How does an antibody grip a mostly helical surface where acidic and basic side chains lie among greasy ones? It has to cover the nonpolar patches without leaving buried charges unpaired. The target posing this problem is bacteriohemerythrin from Zoogloea sp.

Target sequence: MSFETLMFSRIKDLTIGERALDAPRCQLILMATRTARAIMSSTDKARVRPLVHDFAALSARHFSREEDTLNAQGHGELTEHARLHRRYLDTLTAGVARFEAGQLSREELCVLVEDKLVHHILVVDAPLHASRSGTAPP

Starting antibody Fv: VH: QVQLVQSGAEVKKPGASVKVSCKASGYNFKGYAISWVRQAPGQGLEWMGWILPYRGRTNYAQKLQGRVTMTTDTSTSTAYMELRSLRSDDTAVYYCARLVLYSDYPGGLWGRGTLVTVSS VL: DIQMTQSPSSVSASVGDRVTITCRASQGVYDDLAWYQQKPGKAPKLLIYAADRLQSGVPSRFSGSGSGTDFTLTISSLQPEDFATYYCQQQLFYPFTFGGGTKVEIK

Computed backbone of the complex, before any changes:
């Protein structure tokens, strides 16, 4: 079984409350995981910045689409949600800079790319899904 | 209710091991890191490490590297911290905590603590 | 390791006083800083996250400020229940270090 097949299987098992993740969020998590693997396997430090930059751009596009949806719905969480999206992207930019300065390990950068994104999707996005189902996770 | 319930107090001899459990309820366990923090009597807080349940990624404070293992069981929403080769200066209250991952969203859920006493 | 230096180590103040506690990081942590209150025999309680965000259920007399390396926790009007030890913690890079604590005593 390939790594990609195994990872996608694990990602599809994730839930927000009682609901499965939608396809865009599953894909974003997969891309975060692939980016983290590429960071860990790279031998040239100069290759890390393009990897994170490309993932950040992908994340920003996803965040923009989500914010547009919240805006169209008149959702009360839009302002705080957008702030958290901006913070995540700024965290990636700062993380790359500190990595290049020797002040951050590859493992720490991977936490910023992958684990922080997974938290955002599973926890920060949860109120958006719960309001549709009437179930609110903490 | 949202809570972290820790295992009870333990008394150990030097050289032994201890494994403290932390059972989470009322929230999506896979979405949060679980940190372990200890506090020796009369002392400040010391971050020991964390575990990220999504893929089991861990990071341990360097002074504990080689003696500590953190694990999770996602089927029971339980985190574990094992400290081996105990010394008297490992006597402390051990807390598990669900912390906000890099200040993204409010968190700050703490267990009540587990007193581990190491004495000969 | 990012070292977190808190000052003062203790402060004695009267009910109603304004109390200011500072925390300095040995290198920049942006706004990834939390403040905790701990009373004897209890687990720490989160007061402030992201340097200046008040945690739900925390009285508005508590506020945080700062970014980068210099951070401040302020209690605008000290109450008897605020007698405790306060800790800062940076949450950006491993290990997520705590400050040494500031004990607030009622005069």

Every structure and outcome here comes from computation, not from an experiment. Numbering is sequential along each chain. Binder residues are marked VH or VL, and unmarked residues belong to the target.

Problem: What does VH D104L, in CDR-H3, do to the starting design?

Solution: The mutant ranks far lower, so the start remains the current lead. The aspartate lies against K116 and forms a salt bridge, which leucine cannot make. Losing that pairing is a plausible cause, but the mutant cannot be placed reliably on the target.

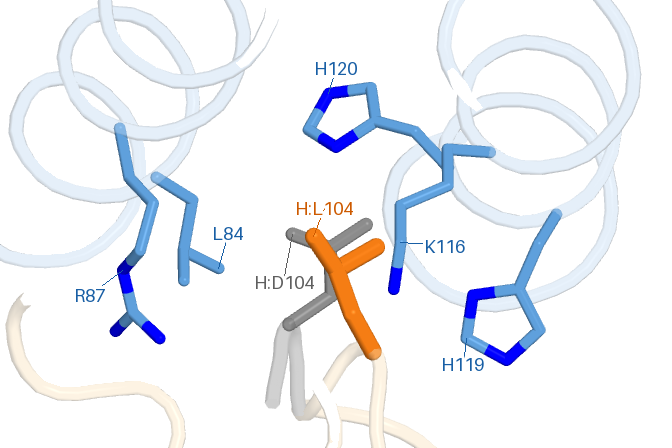
VH D104L is shown near R87, K116 and H119, with the old side chain gray, the new one orange and target residues blue. Only one of the repeated predictions is pictured each time, with dashes for its possible hydrogen bonds; the description keeps to bonds found in a majority of the models.

Problem: How does VH L52F, in CDR-H2, fare?

Solution: Computed binding goes up, and the change is kept. Leucine touches V111 and D115, whereas phenylalanine rests on D115 and H119, probably offering the helix a broader face. VH R57 also reaches C110, and VH N59 hydrogen-bonds to E108.

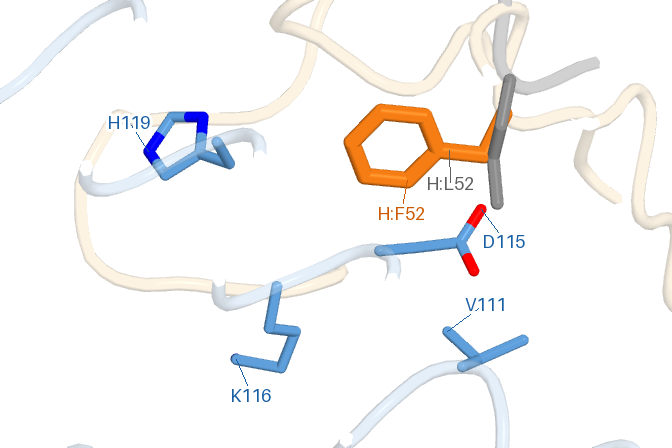
VH L52F is shown with V111, D115, K116 and H119.

Problem: What follows from VH R55N + VL Y94F, in CDR-H2 and CDR-L3?

Solution: Predicted affinity rises, making this the current lead. VH N55 trades arginine's salt bridge with E114 for a hydrogen bond to D115. VL F94, lacking the hydroxyl, stays against E108, adds a backbone hydrogen bond to it and reaches nonpolar V111. Among other shifts, VH F52 gains V118, while the recent contacts of VH R57 with C110 and VH N59 with E108 disappear. Neither change can be credited alone.

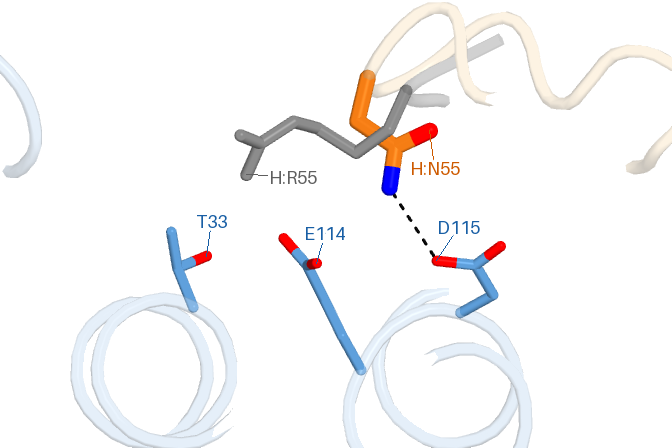
VH R55N is shown with T33, E114 and D115.

Problem: Where does VH G26A + VL L92M rank?

Solution: It ranks about level, and the current lead stays. In CDR-L3, methionine turns a glancing contact with R98 into real packing, while the CDR-H1 alanine has no lasting partner. Evidently an added contact need not improve the prediction.

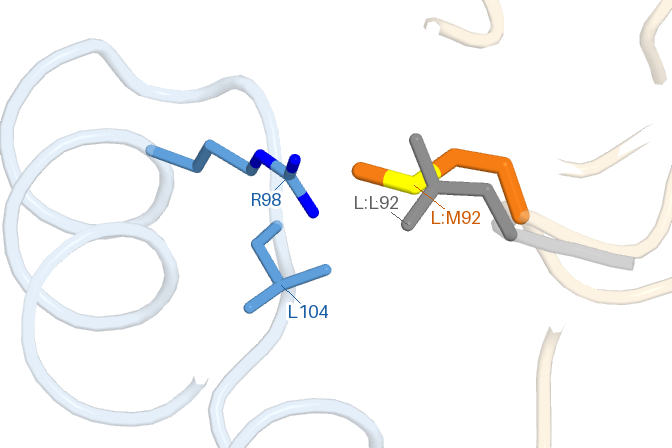
VL L92M is shown with R98 and L104.

Problem: What happens with VH R57K, in CDR-H2?

Solution: Computed binding goes down sharply, so arginine stays. Both side chains are positive, form salt bridges with E114 and D115, and lie against D115. The contacts do not explain this drop.

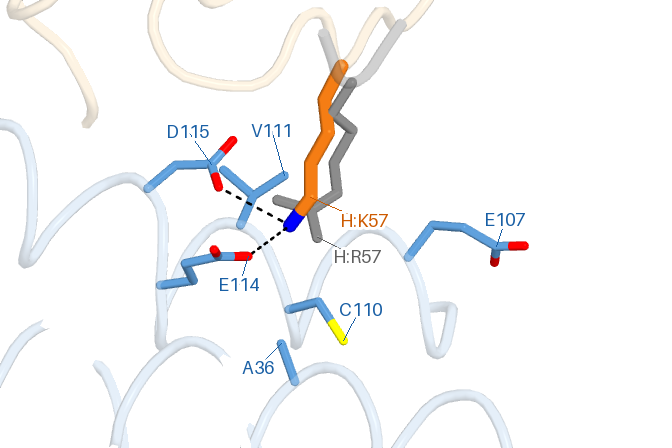
VH R57K is shown with C110, V111, E114 and D115.

Problem: How does VH G31Y + VH Y54W + VL L92Y compare?

Solution: It ranks lower and is set aside. In CDR-H1, VH Y31 meets E18 and L122 but lacks glycine's backbone hydrogen bond to H119. VH W54 keeps L14 and V118, exchanging I29 for I11 and L122. VL Y92 only grazes the target, and VL F94 loses its bond to E108. The added bulk may not repay two lost backbone bonds.

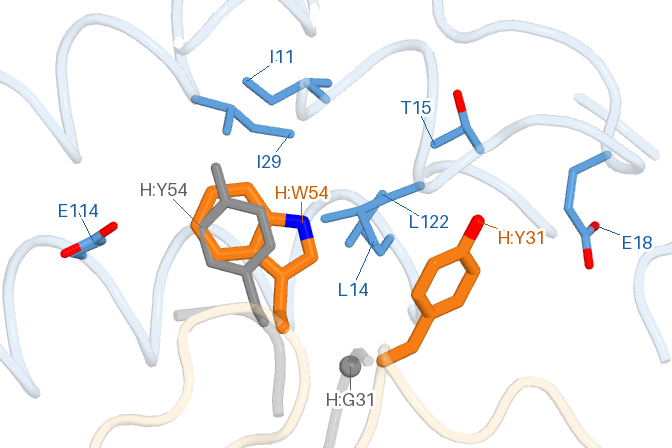
VH Y54W + VH G31Y is shown with I11, L14, E18, I29 and L122.

Problem: What is the effect of VL F93Y + VL F94Y, in CDR-L3?

Solution: The pair is predicted to diminish binding, so both phenylalanines remain. VL Y93 keeps R98 but loses Q103 and L104. VL Y94 still touches E108 but gives up V111 and the backbone bond. One or both hydroxyls may fit poorly beside these partly nonpolar neighbours.

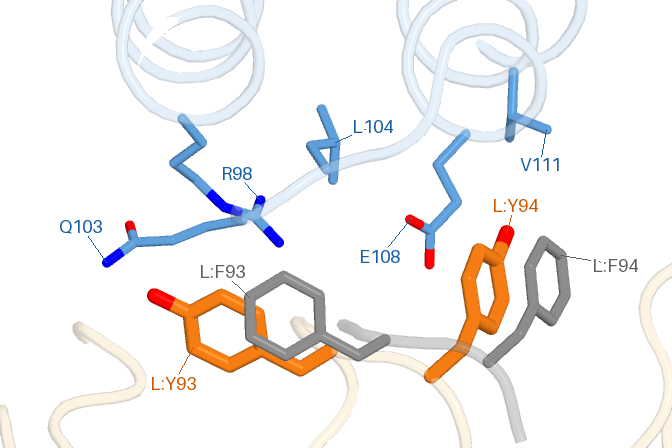
VL F93Y + VL F94Y is shown with R98, Q103, L104, E108 and V111.

Problem: How does VH G31R + VH Y54F + VL D31F fare?

Solution: Predicted affinity falls steeply, and nothing is kept. VH R31 pairs with E18 and contacts L122, but the backbone bond to H119 goes again, as does that of VL F94 to E108. VH F54 loses I29. In CDR-L1, VL F31 replaces a salt bridge to R87 with packing against R83 and R87. The lost polar pairings could be responsible, though no single change is isolated.

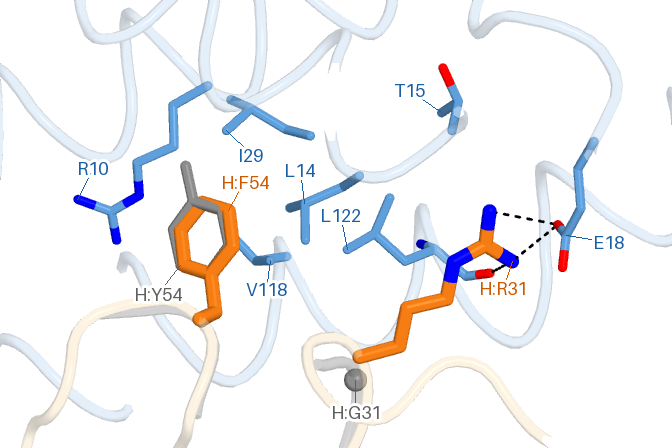
VH Y54F + VH G31R is shown with L14, E18, I29, V118 and L122.

Problem: What does VH Y32V, in CDR-H1, do?

Solution: Computed binding is essentially unchanged, and the current lead stands. Tyrosine covers H119 and V123, while the smaller valine reaches only V123. The ring's contact with H119 seems dispensable in this setting.

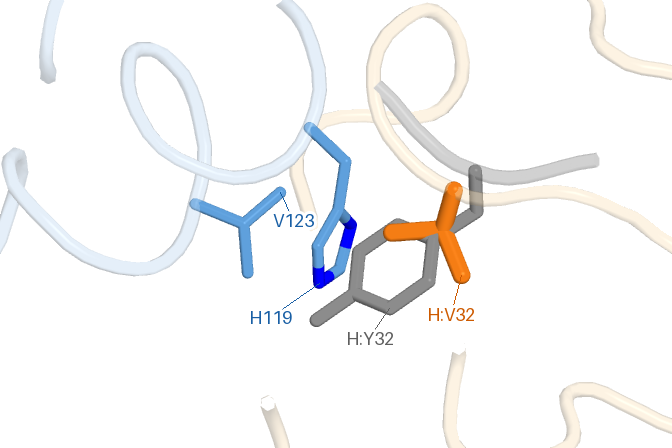
VH Y32V is shown with H119 and V123.

Problem: Where does VH Y32V + VH F52L rank?

Solution: It ranks far lower and is dropped. The two rings cover H119, V123, D115 and V118, but the mutant yields no trustworthy structure for comparison. Since the valine alone is tolerated, the result points to losing VH F52, perhaps aggravated by shrinking both side chains together.

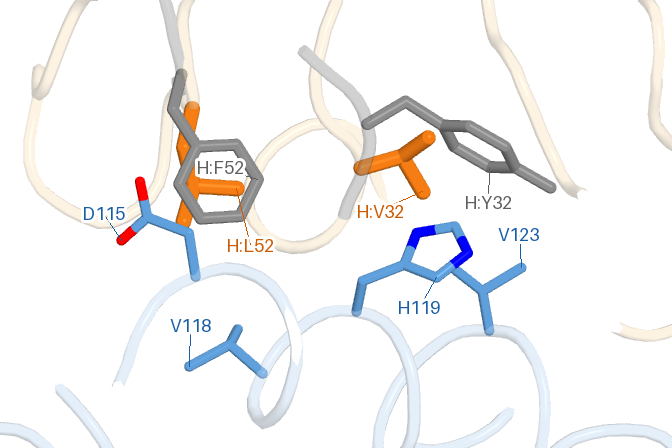
VH F52L + VH Y32V is shown with D115, V118, H119 and V123.

Problem: What follows from VH Y32L + VH N55E + VL R53K?

Solution: Computed binding goes down a long way, leaving the current lead in place. VH L32 preserves the H119 and V123 contacts, and VL K53, in CDR-L2, preserves a salt bridge to E80. VH E55 pairs with R10, but loses the hydrogen bond to D115 and brings a negative charge beside E114. That repulsion is a likely contributor, though it is not tested alone.

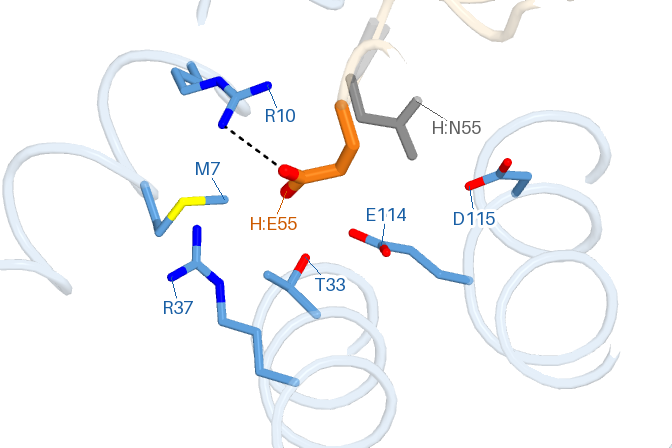
VH N55E is shown with R10, E114 and D115.

Problem: What is the effect of VH Y32F + VH A33H + VH L101G?

Solution: The set is predicted to boost binding and becomes the current lead. VH F32 still covers H119 and V123. Where alanine has no stable contact, VH H33 presses against D115 and hydrogen-bonds to it. In CDR-H3, VH G101 gives up H119 and merely brushes K116, while VH W50 loses V111. The new bond may outweigh these losses, but the credit belongs to the whole set.

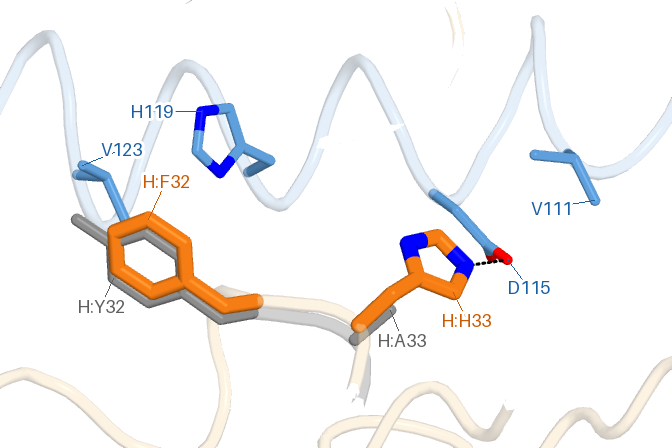
VH Y32F + VH A33H is shown with V111, D115, H119 and V123.

Problem: How does VH F32Y + VH Y102D + VL F93Y compare?

Solution: Predicted affinity holds roughly steady, and the changes are not adopted. VH Y32 keeps the same partners, and VL Y93 retains R98 and L104 but not Q103. VH D102 abandons tyrosine's packing against V111, L112 and K116. A new hydrogen bond from VH S103 to R87 may partly compensate.

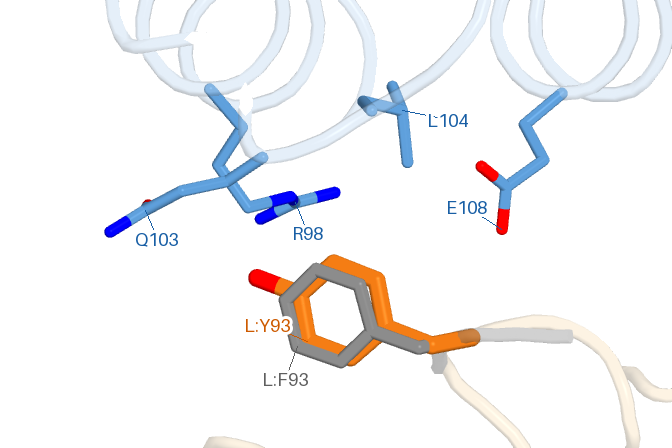
VL F93Y is shown with R98, Q103, L104 and E108.

Problem: What happens with VH K30L + VH L99S + VL Y30D?

Solution: The mutant ranks higher, and all three changes carry forward. In CDR-L1, VL D30 turns tyrosine's packing against R98 into a salt bridge. VH position 30 only skims L14 and L122 with either side chain, and VH position 99 makes no lasting target contact. The charge pair is the most visible explanation, although indirect effects of the other changes remain possible.

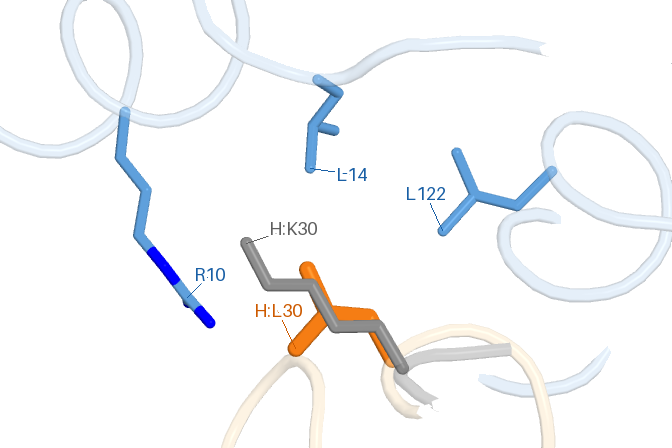
VH K30L is shown with R10, L14 and L122.

Problem: Where does VH R57M + VH T58S + VL D32G rank?

Solution: It ranks about the same, so the current lead is retained. VH M57 loses arginine's packing and its salt bridges to E114 and D115, VL G32 loses a bridge to R87, and VH position 58 still has no steady partner. The contacts do not explain why this is tolerated when VH R57K is not, though the surrounding sequence now differs.

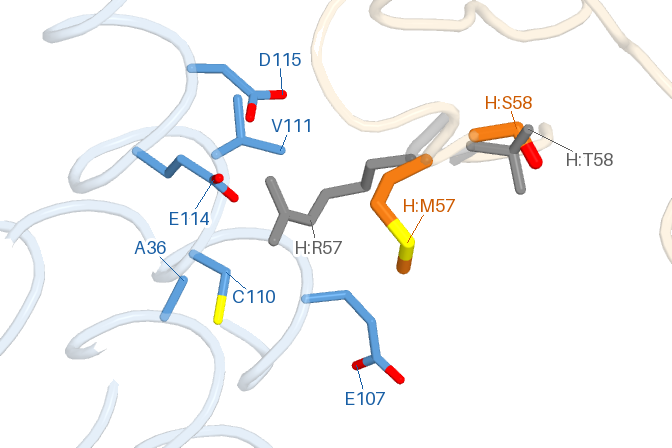
VH R57M + VH T58S is shown with C110, V111, E114 and D115.

The best design ranks far higher than the start and has a confidently predicted interface. It carries VH K30L + Y32F + A33H + L52F + R55N + L99S + L101G and VL Y30D + Y94F.

Final sequence: VH: QVQLVQSGAEVKKPGASVKVSCKASGYNFLGFHISWVRQAPGQGLEWMGWIFPYNGRTNYAQKLQGRVTMTTDTSTSTAYMELRSLRSDDTAVYYCARSVGYSDYPGGLWGRGTLVTVSS VL: DIQMTQSPSSVSASVGDRVTITCRASQGVDDDLAWYQQKPGKAPKLLIYAADRLQSGVPSRFSGSGSGTDFTLTISSLQPEDFATYYCQQQLFFPFTFGGGTKVEIK

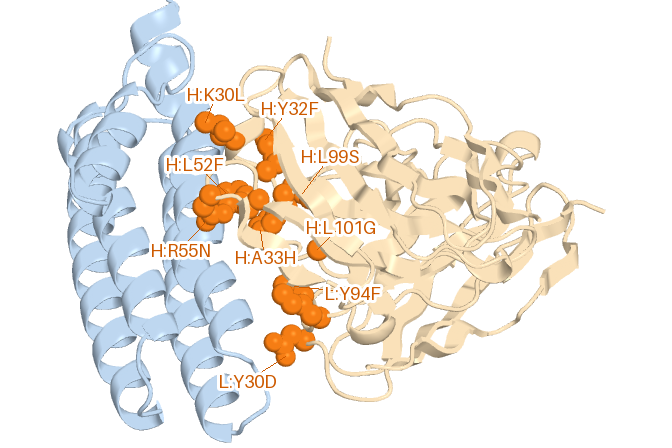
The final complex is shown with the target pale blue, the binder pale orange and side chains that differ from the start as orange spheres.

The predictions favor a binder that lays rings along the target's helices and gives its charges polar partners. The clearest support is for phenylalanine at VH 52, against D115 and V118, and aspartate at VH 104, pairing with K116 and R87. Grouped changes suggest hydrogen-bonding histidine and asparagine at VH 33 and 55 beside D115, aspartates at VL 30 and 31 facing R98 and R87, and phenylalanine at VL 94 against E108. They also favor keeping VH G31, whose backbone bonds to H119, and VH Y54 on the nonpolar patch of L14, I29 and V118. VH 32 accepts more than one side chain able to cover V123.

The predictions argue against leucine at VH 52 or 104 and lysine at VH 57, although the salt bridges of VH R57 do not appear essential. Less certainly, they disfavor bulky residues at VH 31, an acid at VH 55 beside E114, and tyrosines at both VL 93 and 94.